Designing a minibinder against an antitoxin SocA-like domain

The target is an antitoxin SocA-like Panacea domain-containing protein from Actinoplanes.

Target sequence: MTTNADSVLAAIDRERPGLRLGKKILLLFFVQGHHLADTGEPLFAEPMYATGSGVDVDDVTGEPAPLPADDLYLESIGYAVERYAALVPADLRALIQVSQPWQAATKPGTGSRIEWAHLRDWFRRPDETDDPDDERPNRAAGARAETLWADRRPE

Starting binder: ELEAHRERNAGITESELKARVRARVEEIRERVRSGGDISEEEAADLALRAYVQIWIYRDIKRLE

Computed backbone of the complex, before any changes:
């Protein structure tokens, strides 16, 4: 079962008001990728395509839409908002364009379609590091990263 | 956007980037501690923007 992209945009707006449509469309890449990683299923069914501006998503209108009713969907959306919504669009586009799913979709013969299986696999990759400071922070962890930074400081 | 990040980070090591990011985060924390002009919420956003540069750098290196 899935929701639709406009409902995801509405939930993003509730979590973080005032974002431009173009940025919210970039956030859809991360919402979908993390949901696929966590559940194996897409959150929304609209195809995504690799573009020079990052991604485009079929049938997105930006019109008001009901919020997703499912708490799991709202949790996945909130997770992505916490990790990515504070980033500037240029950095969101860089994270998208460097990813294997985006790179694969730019190859000839793909129709620019970003494959769900590639997104799932990309977002399931562990972050391998020998440095404990290398954990990827999010906005909630930005508050907790302040705590983490304090825990690592000598008193 | 990818090419711009490559050019911006050309010739620096991951250790140099991490040091730059840590220094930036310390500057942000000092603005909050000194009663500066930003809230803790704003500081968390700024810190996240600094830390993501390490993620982008690593992902770019994986393409190479």
């Amino acid at each position: 079962m899935t929701t639709n992209a406009d409902s995801v945009l509405a939930a993003i707006d509730r979590e973080r008001p005032g974002l431009r449509l173009g940025k919210k469309i970039l956030l859809l890449f991360f919402v979908q990728g993390h949901h696929l990683a966590d559940t194996g299923e897409p959150l929304f069914a609209e195809p995504m395509y690799a573009t020079g501006s990052g991604v485009d998503v079929d049938d997105v209108t930006g019109e008001p839409a009901p919020l997703p009713a499912d708490d799991l969907y709202l949790e996945s959306i909130g997770y992505a908002v916490e990790r990515y919504a504070a980033l500037v669009p240029a950095d969101l586009r860089a994270l998208i364009q460097v990813s294997q799913p985006w790179q694969a979709a730019t190859k000839p013969g793909t129709g620019s379609r970003i494959e769900w299986a590639h997104l799932r696999d990309w977002f399931r990759r562990p972050d391998e590091t020998d440095d404990p400071d290398d954990e990827r922070p999010n906005r909630a962890a930005g508050a907790r990263a302040e705590t983490l930074w304090a825990d690592r400081r000598p008193e | 956007e990818l090419e711009a990040h490559r050019e911006r980070n050309a010739g620096i090591t991951e250790s140099e980037l991490k040091a730059r990011v840590r220094a930036r985060v310390e500057e942000i924390r000092e603005r909050v501690r000194s009663g500066g002009d930003i809230s803790e919420e704003e500081a968390a956003d700024l810190a996240l923007r600094a830390y993501v540069q390490i993620w982008i750098y690593r992902d770019i290196k994986r393409l190479e």

Nothing here comes from measurement; every structure and outcome is a computed prediction.

1. Does E1G/I56F weaken or strengthen association compared with the reference, for now the starting binder? It greatly weakens predicted association, leaving no reliable placement. The binder's Glu1 forms a salt bridge with the target's Arg93, and Ile56 rests against target Asp91, Ala94 and Leu95. Glycine forfeits the charge and phenylalanine may crowd the site; either could be responsible.

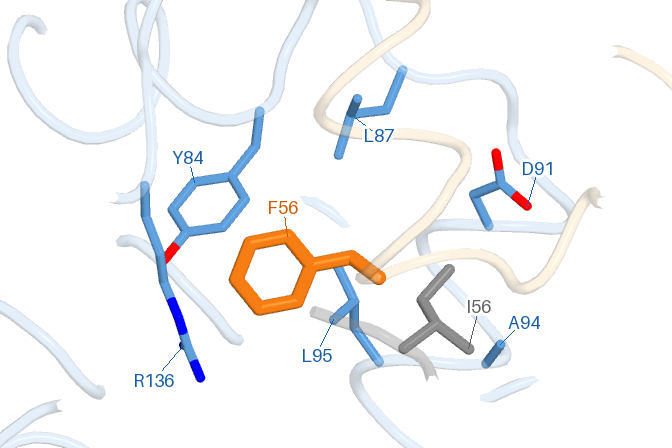
I56F on the reference pose near target Asp91, Ala94 and Leu95, with the old side chain gray, the new orange and target residues blue. Only one of the repeated predictions is pictured each time, with dashes for its possible hydrogen bonds; the text follows the consensus of the predictions, so the two can differ.

2. Would dropping R33Q/D45Y mean missing a better binder? No, predicted binding declines sharply, and the candidate finds no dependable position. Binder Arg33 has no lasting contact, whereas Asp45 pairs with target Arg16. Losing that charge pair is the likelier cause, though the mutations come together.

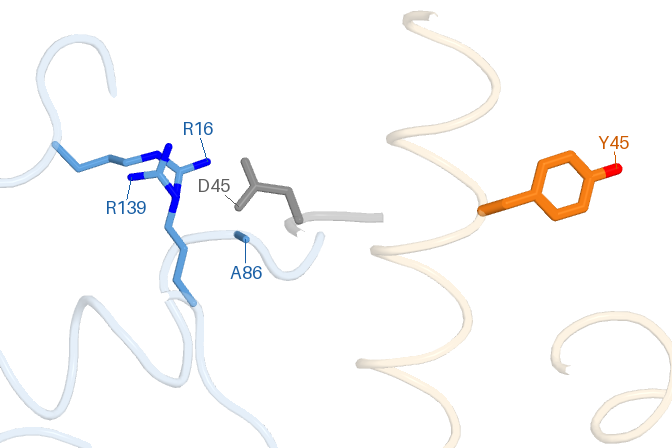
D45Y on the reference pose, with target Arg16, Ala86 and Arg139.

3. What is the expected outcome of L63A? Probably much diminished binding, with no trustworthy complex. Leu63, near the binder's end, lies against target Val98 and Gln103. Alanine is presumably too short to cover this patch.

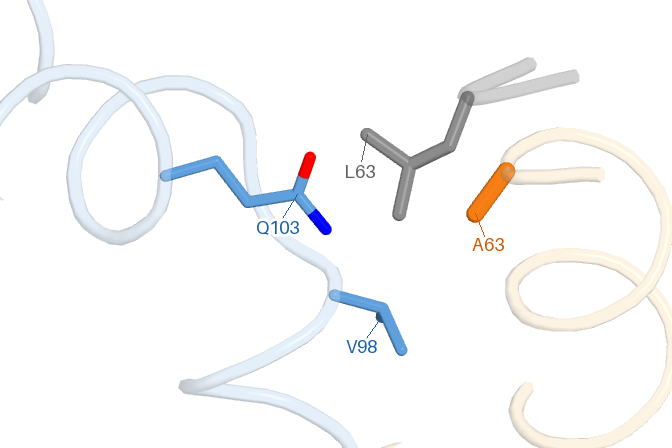
L63A beside target Val98 and Gln103.

4. Does the R29K candidate hold onto the target as well as before? Yes, about as well in the prediction, and the reference stays. Arg29, in the binder's second helix, touches target Trp149 near the similarly charged Arg153. Lysine keeps the charge and the Trp149 contact and adds target Leu148, while binder Leu48 leaves target Leu87. The trade appears even.

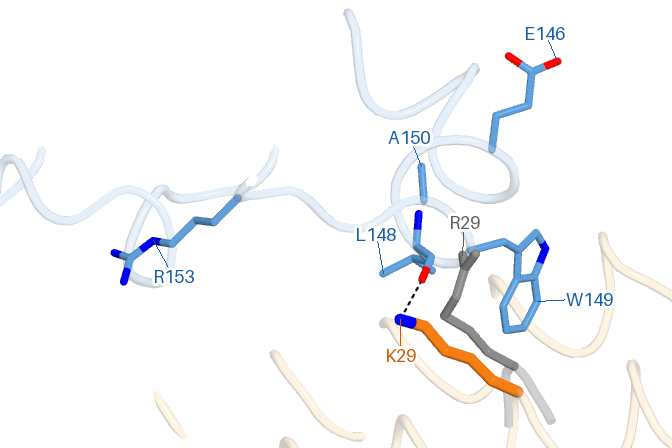
R29K near target Leu148, Trp149 and Arg153.

5. What happens to affinity with E1A/R58I? Predicted affinity falls steeply, and placement becomes uncertain. Two salt bridges are removed: binder Glu1 to target Arg93, and binder Arg58 to target Asp134. Nonpolar side chains can replace neither, but their shares of the loss are unknown.

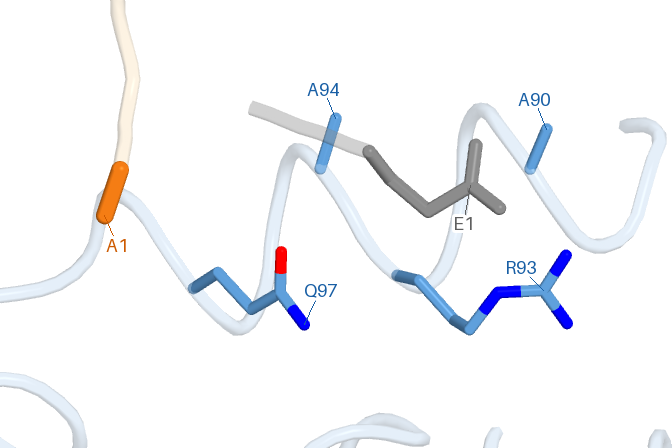
E1A on the reference pose, with target Ala90, Arg93, Ala94 and Gln97.

6. Does R29Q/R58Q weaken or strengthen association? It weakens it greatly in the model. The binder's arginines reach target Trp149 and Asp134, but neither glutamine keeps a partner. The binder moves, and its Lys18 also loses a salt bridge to Asp134. Less positive charge facing this acidic loop may contribute.

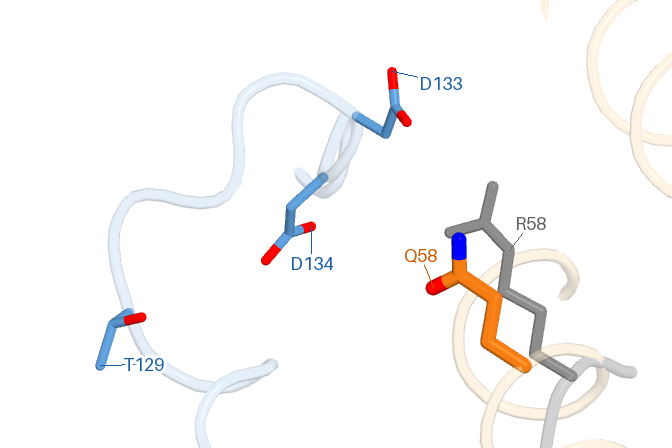
R58Q near target Thr129, Asp133 and Asp134.

7. Would setting aside D45Y/L48W mean missing a better binder? No, predicted binding declines. Binder Tyr45 gives up the bridge to target Arg16 and finds no replacement. Position 48 exchanges target Leu87 for Pro137, Ala141 and Ala145 as the binder adopts another arrangement. The tryptophan's new contacts apparently do not compensate.

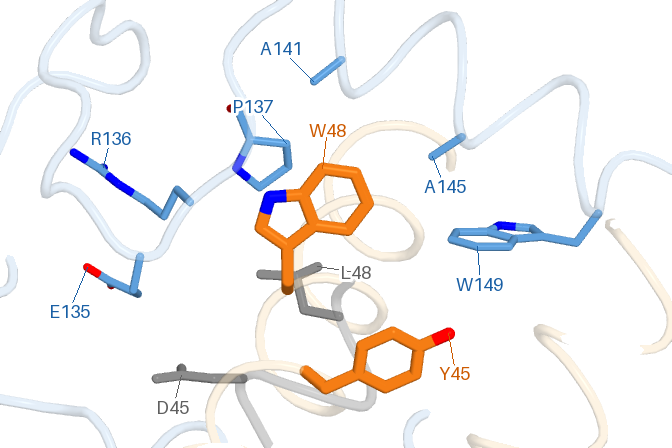
L48W/D45Y, with the old binder overlaid on the new pose, near target Pro137, Ala141 and Ala145.

8. What should we expect from R49A/R62Q? Probably far poorer binding, without a credible docking position. Binder Arg49 hydrogen-bonds to the backbone of target Ala86 and lies along Leu87 and Val88, beyond alanine's likely reach. Removing binder Arg62's charge from beside target Arg125 and Arg136 ought to ease repulsion, so R49A is the stronger suspect.

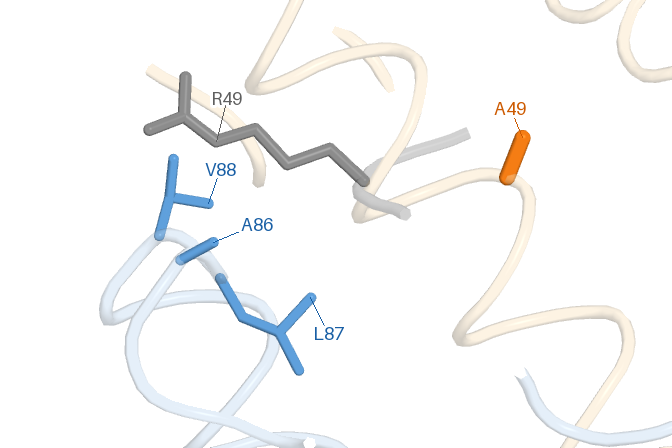
R49A on the reference pose, with target Ala86, Leu87 and Val88.

9. Does I56V/R58E keep the same hold on the target? No, its predicted hold is much weaker and its position unresolved. Valine shortens the binder side chain facing target Ala94 and Leu95, while glutamate could turn the attraction to target Asp134 into repulsion. Both may matter.

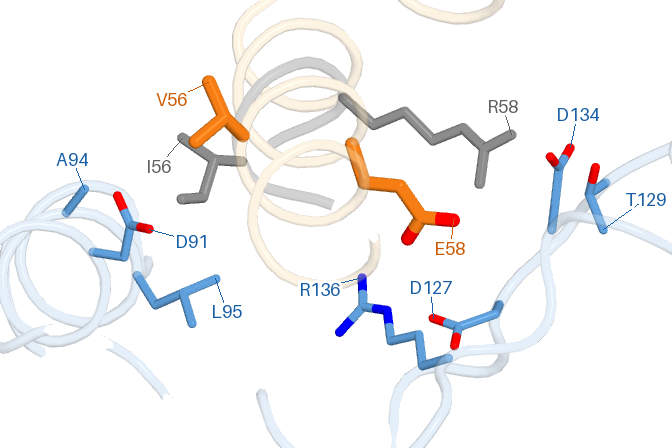
R58E/I56V on the reference pose, with target Ala94, Leu95 and Asp134.

10. What happens to affinity when W55E is introduced? Predicted affinity rises, and this candidate becomes the reference. Trp55, in the binder's third helix, leans on target Arg136 and Pro137. Glutamate instead forms a salt bridge with Arg136 and touches Leu95, suggesting that a complementary charge suits this site better than aromatic bulk. The binder also resettles, moving its Glu14 away from the similarly charged target Asp134, although Leu48 loses target Leu87.

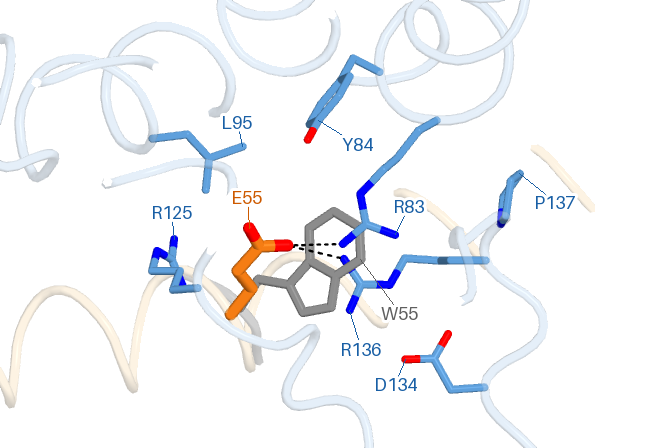
W55E among target Arg83, Leu95, Arg136 and Pro137.

11. Does V52N weaken or strengthen association? It weakens predicted association severely, and no convincing complex forms. Binder Val52 sits against target Leu87 and Leu95. Asparagine is similar in size, but these leucine side chains offer its polar amide no hydrogen bonds, which probably explains the loss.

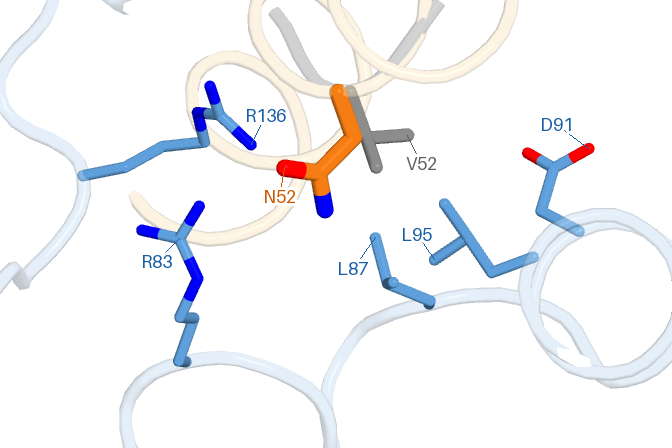
V52N on the reference pose, near target Leu87 and Leu95.

12. Would leaving out D45I cost us a better binder? No, predicted binding drops sharply. Isoleucine loses the salt bridge to target Arg16 and only grazes Ala86. The binder slides, gaining a bridge from its Arg49 to target Asp91 but loosening contacts at its N-terminus. This lone mutation suggests that Asp45 helps fix the binder's position.

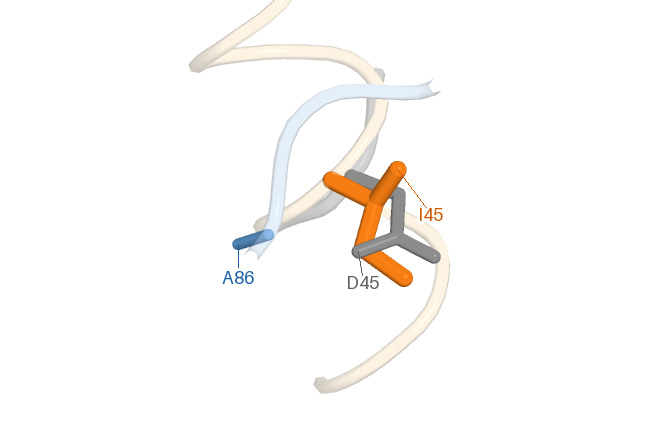
D45I beside target Ala86, with the old binder overlaid on the new pose.

13. What is the expected outcome of R22K/R58Y? Probably much diminished binding, with no settled placement. Binder Arg22 now pairs with target Asp131, and Arg58 merely brushes Glu128, Thr129 and Asp130. Lysine has less reach and tyrosine no charge, but these contacts do not readily explain so large a fall.

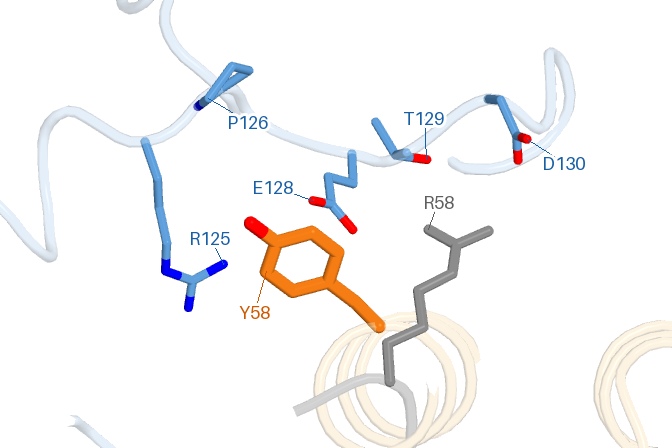
R58Y on the reference pose, with target Glu128, Thr129 and Asp130.

14. Does E1S/R29K hold on as well as the reference? No, far less well in the model, which cannot place it reliably. Serine removes binder Glu1's bridge to target Arg93 and offers less surface to Ala90 and Ala94. Binder Arg29 now lacks a regular partner, and R29K was neutral earlier, so suspicion falls on E1S without proof.

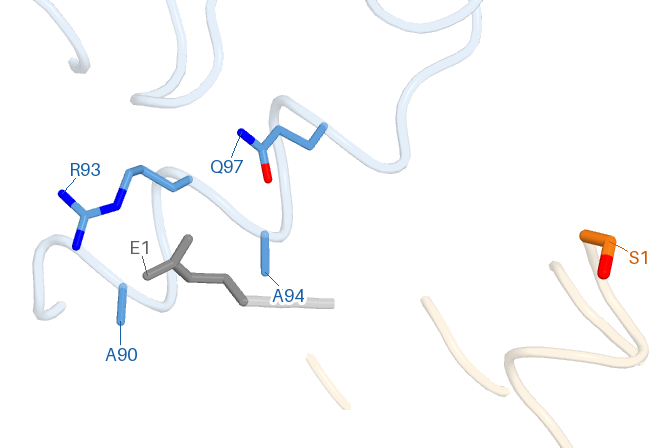
E1S on the reference pose, near target Ala90, Arg93 and Ala94.

15. What does L48Q/D59G do to affinity? Predicted affinity rises, and both mutations join the reference. Binder Leu48 only skims the target, whereas glutamine settles against Arg136 and Pro137, plausibly a better fit for this partly polar surface. Gly59 surrenders aspartate's bridge to target Arg125 and its contact with Trp122, scarcely reaching Val98. Elsewhere, binder Arg22 gains a bridge to target Asp133, and Leu63 meets target Gln103. Neither mutation can take the credit alone.

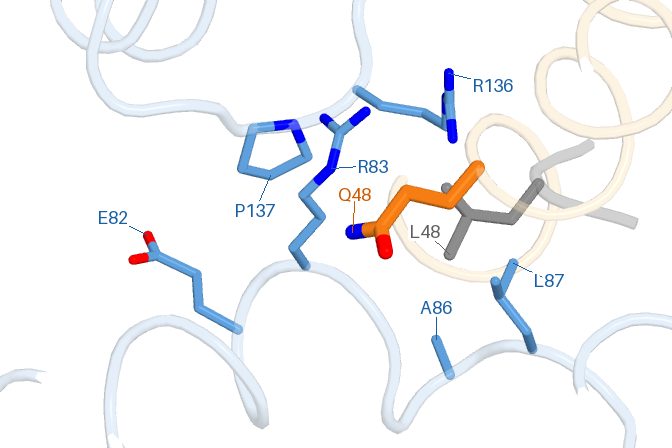
L48Q among target Glu82, Leu87, Arg136 and Pro137.

16. Does E1D/Y51W weaken or strengthen association? It strengthens predicted association, and the pair is carried forward. Binder Asp1 stays acidic but trades the bridge to target Arg93 for a backbone hydrogen bond with Gln97. Binder Trp51 gives up tyrosine's hydrogen bonds to target Asp133 and Glu135 and spreads across Asp131, Asp133, Asp134 and Arg136. Binder Gln48 also gains a hydrogen bond to target Glu82's backbone. The broader ring may support the loop better, though the mutations are not tested separately.

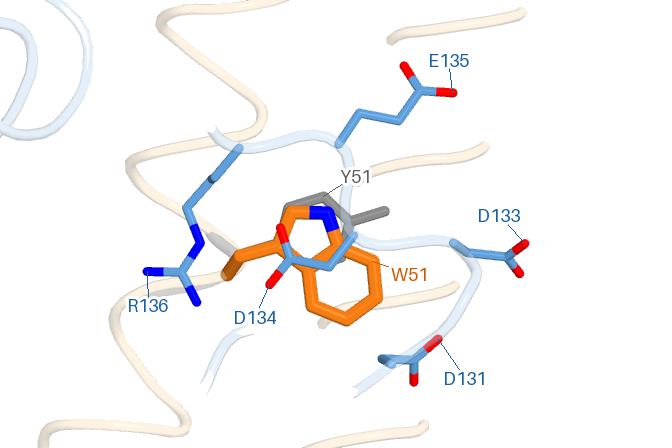
Y51W against target Asp131, Asp133, Asp134 and Arg136.

17. Would discarding D45L mean missing a better binder? No, predicted binding falls heavily. Binder Asp45 pairs with target Arg16 and touches Ala86; leucine keeps neither contact, and the binder docks differently. As with tyrosine and isoleucine, hydrophobic bulk seems no substitute for the charge.

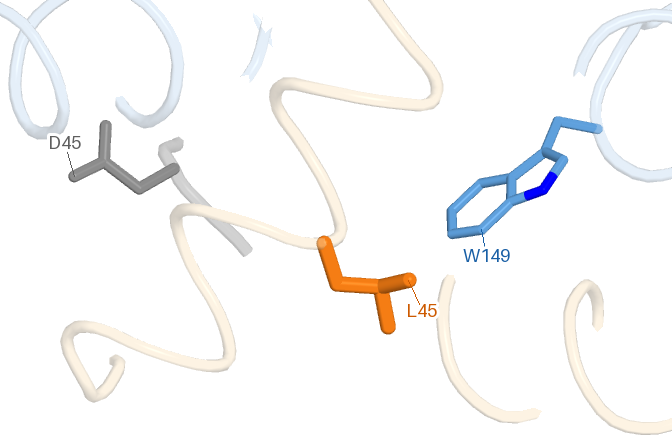
D45L, with the old binder overlaid on the new pose and target Trp149 shown.

The best design is candidate 16, carrying E1D/L48Q/Y51W/W55E/D59G. It is predicted to bind far better than the starting binder, with a confidently modelled interface.

Final binder: DLEAHRERNAGITESELKARVRARVEEIRERVRSGGDISEEEAADLAQRAWVQIEIYRGIKRLE

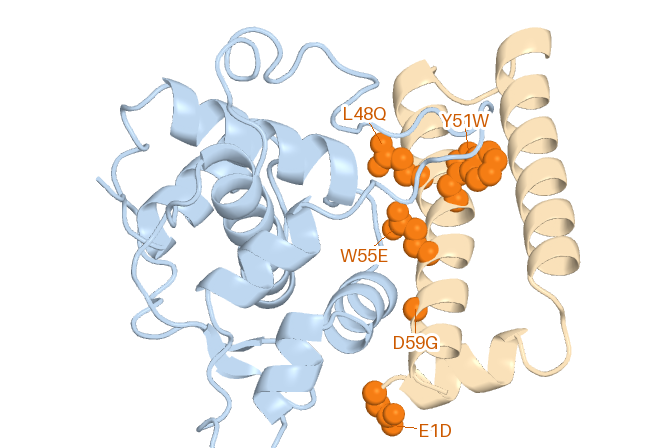
The final complex, with the target pale blue, the binder pale orange and the changed side chains as orange spheres.

For this target, the predictions favor a binder whose third helix combines hydrophobic contacts with well-placed charges. Single mutations give the clearest support: Asp45 facing target Arg16, Glu55 facing target Arg136 and Arg83, Val52 against target Leu87 and Leu95, and Leu63 against target Val98 and Gln103.

Paired mutations suggest, less firmly, keeping binder Ile56 against target Ala94 and Leu95, Arg49 at the backbone of target Ala86, and arginines at 22 and 58 toward the target's acidic loop around Asp130 to Asp133. They also favor an acidic residue at binder position 1, a polar glutamine at 48 and a broad aromatic ring at 51, while glycine is tolerated at 59 alongside Gln48. The predictions argue against hydrophobic replacements at 45, a polar amide at 52, shortening 63 to alanine and, more tentatively, removing the positive charge at 58.